Minibinder mutations against Mycobacterium aminoglycoside phosphotransferase

The target is an aminoglycoside phosphotransferase from Mycobacterium.

Target sequence: MGVLERADDLAVRVFWFLGDHWLGHRSPTDEEVGELRAAAFQFSEEEAHGYDPLVARACDMATAVLELLSPLRTPDSVAKLKDASDAYQQARLR

Starting binder sequence: SFESLEKLVFYIVKDLYKKFGKISKSEILSLRFKLRRALDEDEGDGEFPFEIDEEELEGLDLDELMELLERYGNPRTAEKILEIVKEVIEKHQ

Co-folded model of the target and the binder:
Amino acid sequence: MGVLERADDLAVRVFWFLGDHWLGHRSPTDEEVGELRAAAFQFSEEEAHGYDPLVARACDMATAVLELLSPLRTPDSVAKLKDASDAYQQARLR
Amino acid sequence: SFESLEKLVFYIVKDLYKKFGKISKSEILSLRFKLRRALDEDEGDGEFPFEIDEEELEGLDLDELMELLERYGNPRTAEKILEIVKEVIEKHQ
Repeated sequence: MGVLERADDLAVRVFWFLGDHWLGHRSPTDEEVGELRAAAFQFSEEEAHGYDPLVARACDMATAVLELLSPLRTPDSVAKLKDASDAYQQARLR
Repeated sequence: SFESLEKLVFYIVKDLYKKFGKISKSEILSLRFKLRRALDEDEGDGEFPFEIDEEELEGLDLDELMELLERYGNPRTAEKILEIVKEVIEKHQ
């Protein structure tokens, strides 16, 4: 599976996660959290070294996911993830 | 409110996905982007006159969502969203 296919997969998982759990006010299951976390783990700043702006935006999404799902989350973590997802889609659909 | 419109966008995409089932990941991202752009282009227009109840949105089919959208107080935004939805329906019928 190529890096761009993994990036689209992460972006779609983020879209459903935000809609189901932020807008829908439903608590995520451990499986949903685990699947989202696993998709985010496939990205790192090292992959951004390829200087592909789209991959860089996917790495930003992954970072925001991992922050949201961690003890380091803040009241702004959902908004940061939303902003990162928007930035990825802007780059993807240019 | 703007949050109410984002809820509507999410349920539109969800109902289209349920109805057709074969909307690709790329199409989901494109659909979300087009719907979000329609909302952004009307930022600062009139007020949204009511809160959309999430339980009402979750239970509506696509036709019912379109009827709810027509009651939305910003008809320019509603028309743009309806055009986007009609394009998806035509593509997958």

All structures and binding effects described here are computed, and none has been tested by experiment.

R32Y, in helix 2 of the starting binder, is predicted to diminish binding sharply. In the parent, R32 lies against target F15 and Q89, hydrogen-bonds to S85 and forms a salt bridge with D86. The mutant cannot be placed reliably on the target, plausibly because tyrosine lacks arginine's charge and flexible reach.

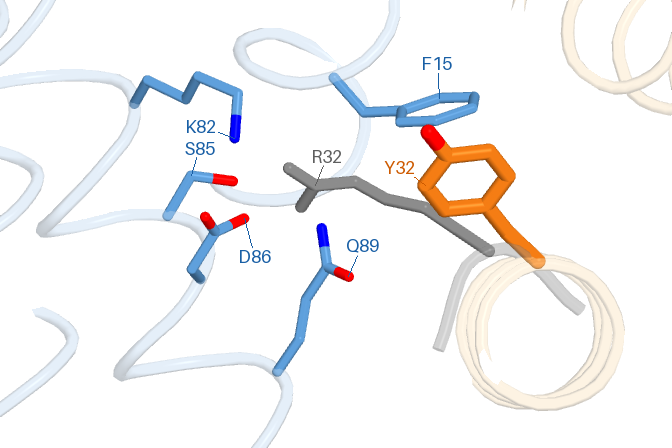
R32Y near target F15, S85, D86 and Q89, with the old side chain gray, the new one orange and target residues blue. Here and below, any dashes link polar atoms that lie close in one sampled model; the discussion ignores those that don't recur across predictions.

With L29F/F33I/E54V, computed binding goes down steeply. The parent's L29 nestles among target D8, A11, V12 and Q89, F33 rests on target L93, and E54 is peripheral. No dependable complex emerges. Phenylalanine may crowd the leucine's site, but the three effects cannot be separated.

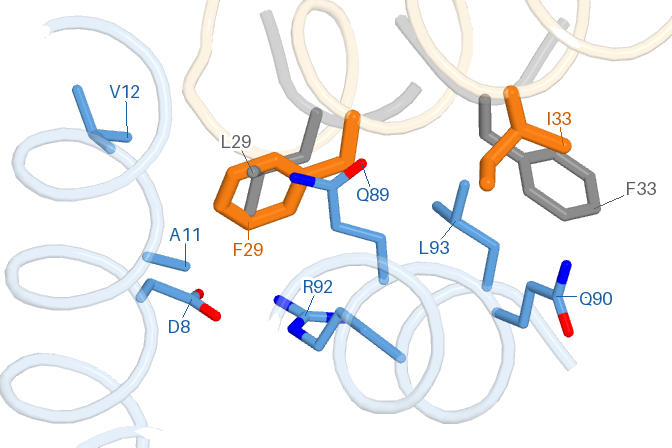
L29F and F33I near target A11, V12, Q89 and L93.

K14S/Y17H/R32E is disfavored by the calculation. Binder S14 and H17 still touch target W16, and E32 hydrogen-bonds to target Q89, but the salt bridges to target D20 and D86 are gone. Removing two positive charges that face acidic residues probably outweighs a new contact between binder E6 and target K82.

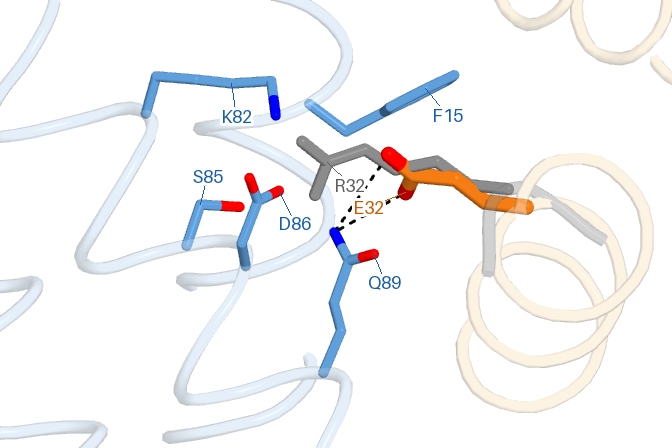
R32E near target F15, D86 and Q89.

The modelled interaction gets much weaker with E6L/K25W/S26A. In the parent, E6 and S26 only graze the target, whereas K25 contacts target V12 and pairs with D9. The bulky tryptophan is a possible cause, although the mutant yields no trustworthy pose to show this.

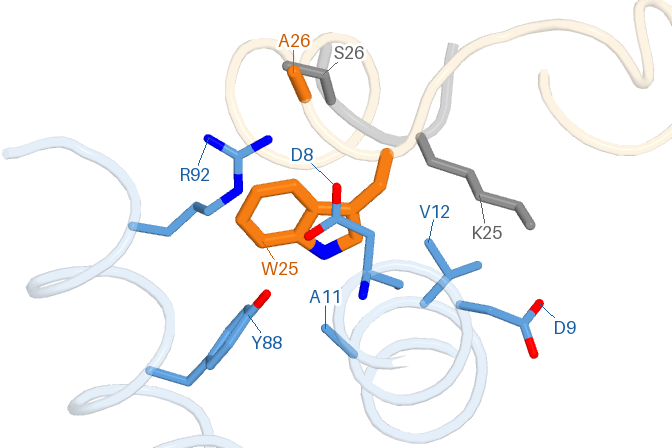
K25W and S26A near target D9, V12 and R92.

S26N leaves computed binding about level. Serine hardly reaches target R92, and asparagine forms a hydrogen bond with it. Such a bond at the interface edge may gain little over bonding to water, and the parent is kept.

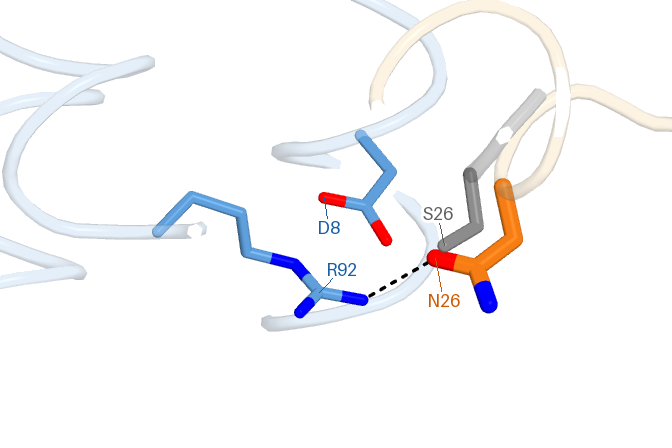
S26N near target D8 and R92.

F33E likewise makes little difference to predicted binding and is not adopted. Glutamate takes over the contact with target L93, presumably through its methylene groups, while binder L29 loses touch with target Q89. An aromatic ring appears dispensable here.

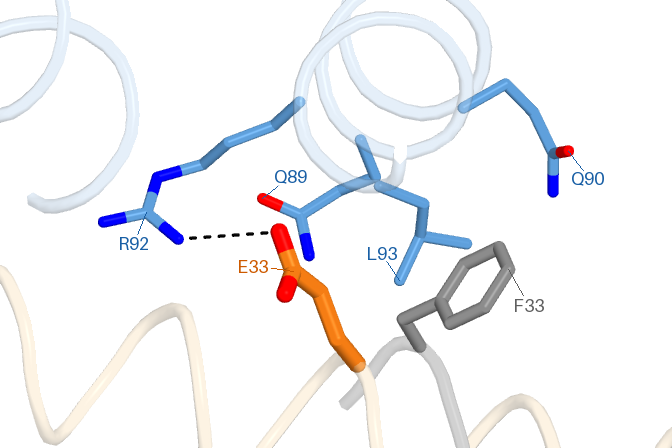
F33E near target Q89 and L93.

K7Y, in helix 1, is predicted to boost binding. Lysine touches only target L23, while tyrosine covers both L23 and G24. A flat ring probably suits the surface offered by a leucine and an exposed glycine backbone. This design becomes the parent.

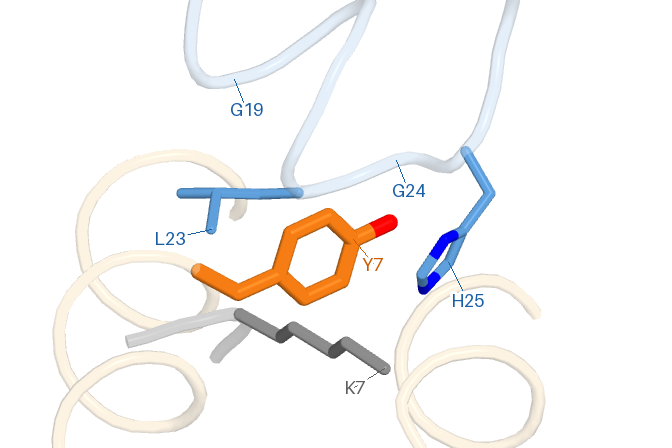
K7Y near target L23 and G24.

L29K is strongly disfavored by the calculation. Leucine sits against target D8, A11 and V12, with a backbone-mediated hydrogen bond to Q89, and the mutant has no reliable binding pose. Burying a charge beside the nonpolar A11 and V12 is probably costly, even with an aspartate nearby.

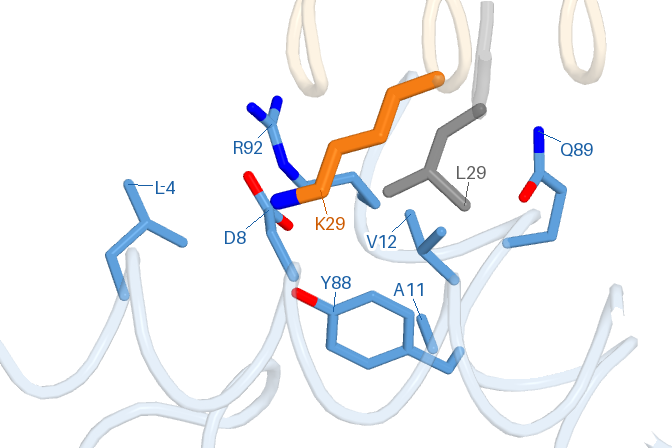
L29K, laid onto the parent's pose, near target D8, A11, V12 and Q89.

Computed binding goes down with F10L/Y17V/K25E. Binder L10 keeps target F15, W16 and G19 but no longer reaches D20, V17 only brushes W16, and binder I28 loses F15. E25 bonds to the backbone of target D9 but replaces a salt bridge with like charges. Thinner packing and repulsion may both contribute.

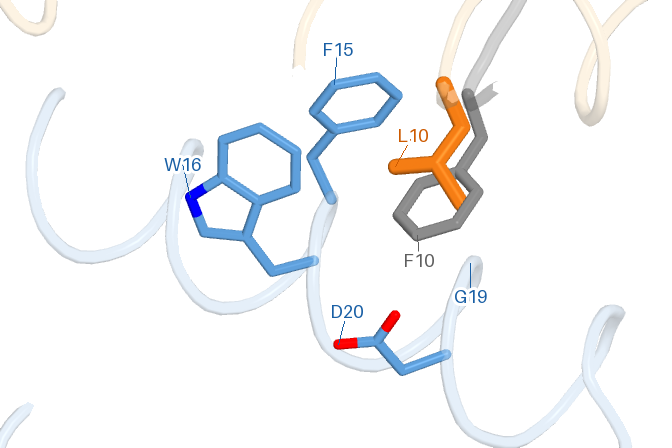
F10L near target F15, W16, G19 and D20.

The modelled interaction gets stronger with K25P/S26R/L60M. Proline, near the start of helix 2, gives up the salt bridge and V12 contact of lysine and lies against target D8 and D9. Binder R26 rests on target R92 despite their like charges, and the loop residue M60 makes no lasting contact. Proline may steady the helix's first turn while arginine adds surface, but neither is tested alone. All three are carried forward.

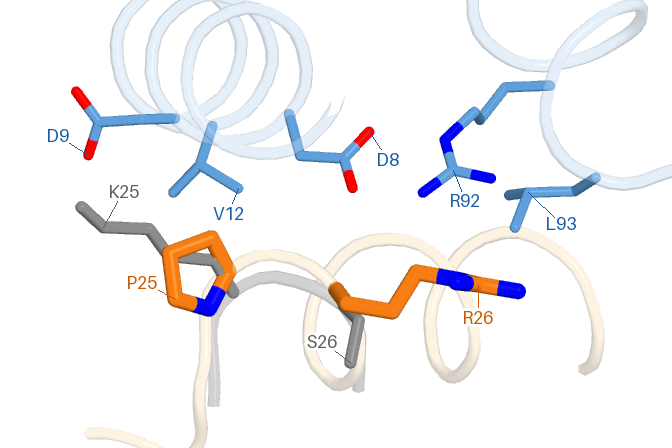
K25P and S26R near target D8, D9, V12 and R92.

F33V is predicted to diminish binding. Valine keeps the contact with target L93 and adds Q89, so the contacts do not explain the decline. Since glutamate is tolerated in an earlier parent, the cause may be valine's short, β-branched side chain, which suits a helix poorly.

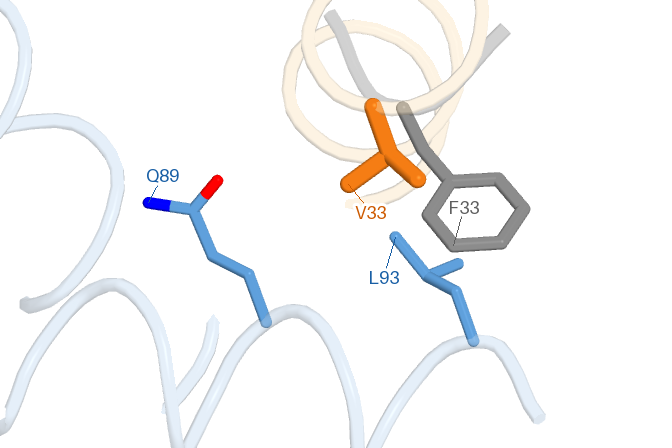
F33V near target Q89 and L93.

With Y17K/R36M/I89A, computed binding holds steady and the parent stays. Lysine replaces tyrosine against target W16, suggesting that a long aliphatic chain can serve there. R36, which pairs with target D86 in the starting design, lies near the like-charged target K82 in this parent; methionine engages neither. Binder position 89 is off the interface, and binder R32 loses its packing against target Q89.

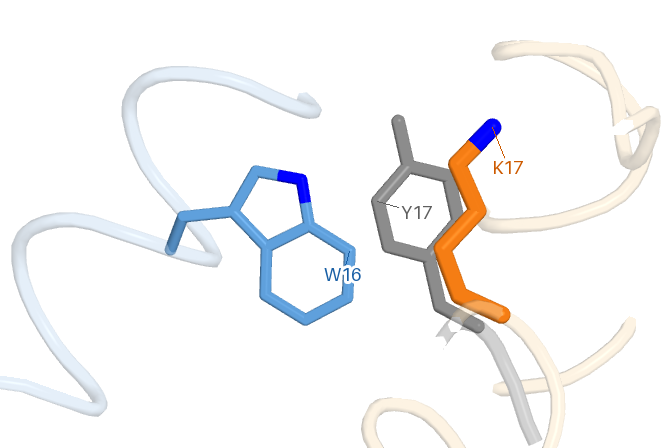
Y17K near target W16.

Y7F/Y11D/E54D is disfavored by the calculation. Phenylalanine touches target L23 as tyrosine does, binder position 11 has no persistent contact either way, and the shorter D54 loses glutamate's light touch on target L23 and H25. The missing tyrosine hydroxyl could matter, but these small contact changes do not identify a cause.

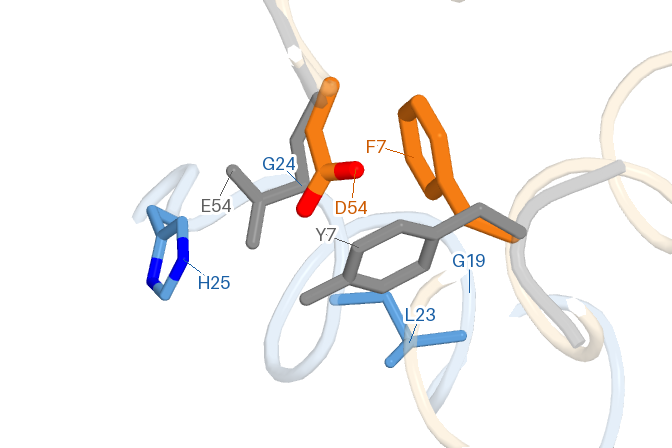
Y7F and E54D near target L23, G24 and H25.

The modelled interaction gets far weaker with P25D/R32P/E54I. Binder D25 trades packing on target D8 and D9 for V12 and brings its negative charge close to D9. P32 keeps target F15 but loses D86 and Q89, and a proline in mid-helix probably distorts the backbone. Binder L29 also loses target Q89, while I54 remains marginal.

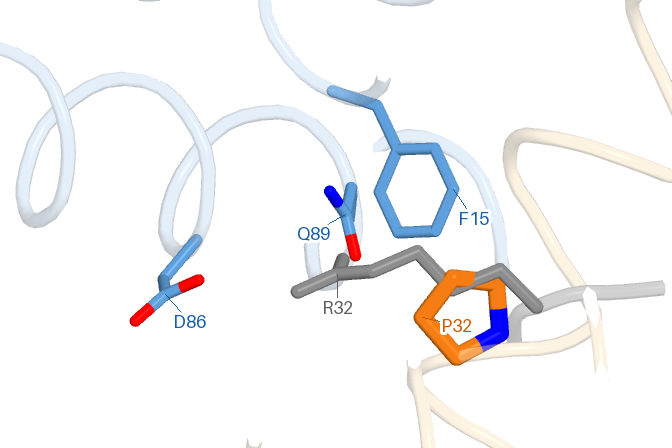
R32P near target F15, D86 and Q89.

S30E/R36M/L82K is predicted to boost binding. Like serine, E30 only skims target L93, and binder position 82 stays off the interface. M36 removes a positive charge near target K82, and binder E54 now packs against target H25. Relief of repulsion may help, but R36M also occurs in a design with no gain, so the credit stays with the combination, which becomes the parent.

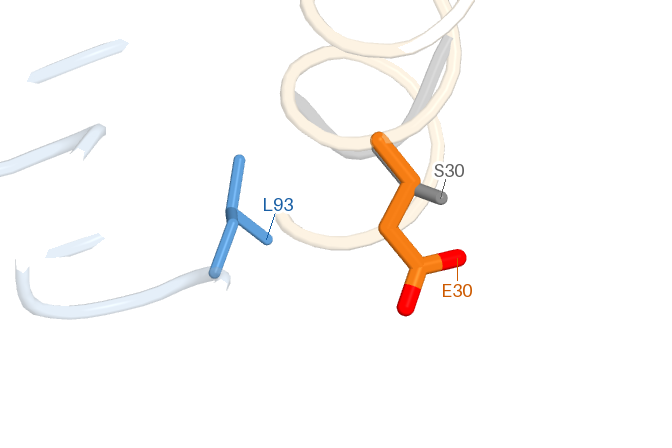
S30E near target L93.

Y11R/S24T/E54Q has little effect on computed binding, and the parent is retained. Binder Q54 hydrogen-bonds to the backbone of target L23 in place of glutamate's bond to H25. Binder Y7 loses its own bond to that backbone but gains target G24, and binder E3 reaches L23. R11 and T24 make no lasting contacts with the target. The exchanges appear to balance.

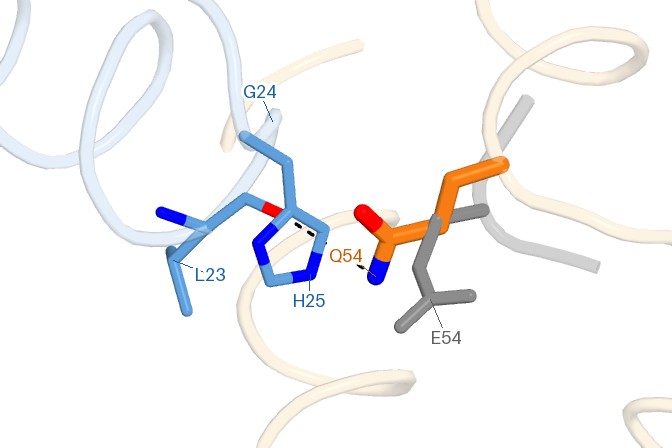
E54Q near target L23, G24 and H25.

Computed binding goes down sharply with P25Y/L29S/E58S. Tyrosine spreads over target D8, A11, V12, Y88, Q89 and R92, while S29 leaves the leucine's site and touches only Q89 and L93. Binder V13, R26 and I28 lose target W16, R92 and V12, respectively, and S58 contributes almost no contact. The ring's many contacts apparently fail to compensate for the missing leucine and disturbed packing.

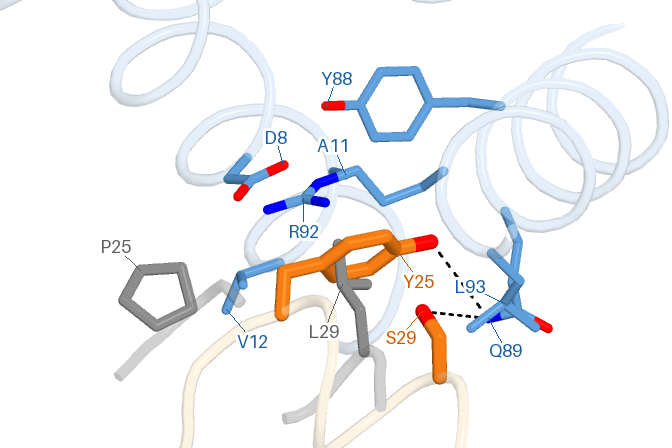
P25Y and L29S near target D8, A11, V12, Y88, Q89, R92 and L93.

D42L leaves the modelled interaction essentially unchanged and is not kept. Neither residue at this loop position engages the target. Binder E54 loses its contacts with target H25, suggesting that they contribute little.

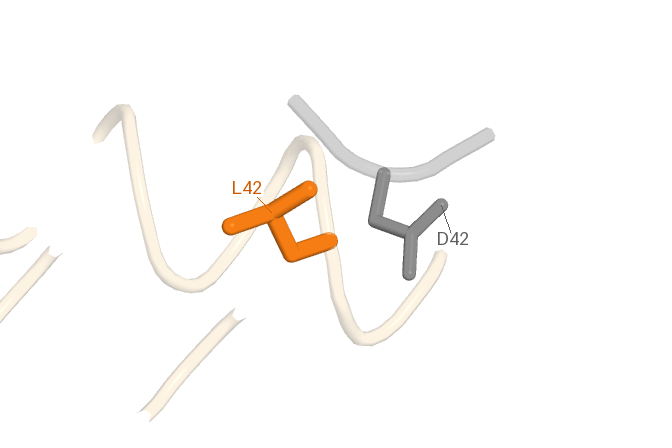
D42L, with no target residue close enough to be drawn.

The best design carries K7Y/K25P/S26R/S30E/R36M/L60M/L82K. It has a confidently modelled interface and is predicted to bind much better than the starting design.

Final binder sequence: SFESLEYLVFYIVKDLYKKFGKISPREILELRFKLMRALDEDEGDGEFPFEIDEEELEGMDLDELMELLERYGNPRTAEKIKEIVKEVIEKHQ

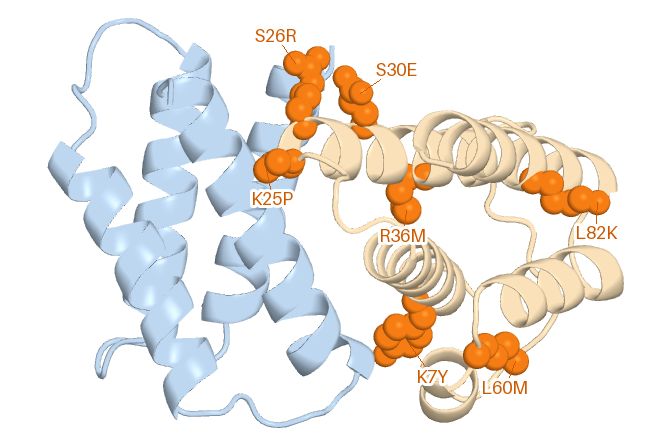
The final complex, with the target pale blue, the binder pale orange and side chains that differ from the start as orange spheres.

The predictions favor a nonpolar core formed by binder helices 1 and 2. Binder F10, V13 and I28 cover target F15 and W16, although their individual contributions are not isolated, and L29 fits against target A11 and V12. Every design that replaces L29, whether with a larger, smaller or charged residue, is strongly disfavored. Around this core, the models favor positive charges facing target acids: R32 with D86 and, on weaker evidence, K14 with D20. Binder E6 supplies the reverse pairing with target K82.

At the edges, the predictions favor tyrosine at binder position 7, against target L23 and its backbone, and the combination containing P25 and R26, beside target D8, D9 and R92. Tyrosine or lysine at position 17 appears adequate against target W16, as does phenylalanine or glutamate at position 33 against target L93. The calculations argue against replacing L29 or R32 and against valine at position 33. Less directly, since the evidence comes from combined mutations, they disfavor acidic or bulky aromatic side chains at position 25.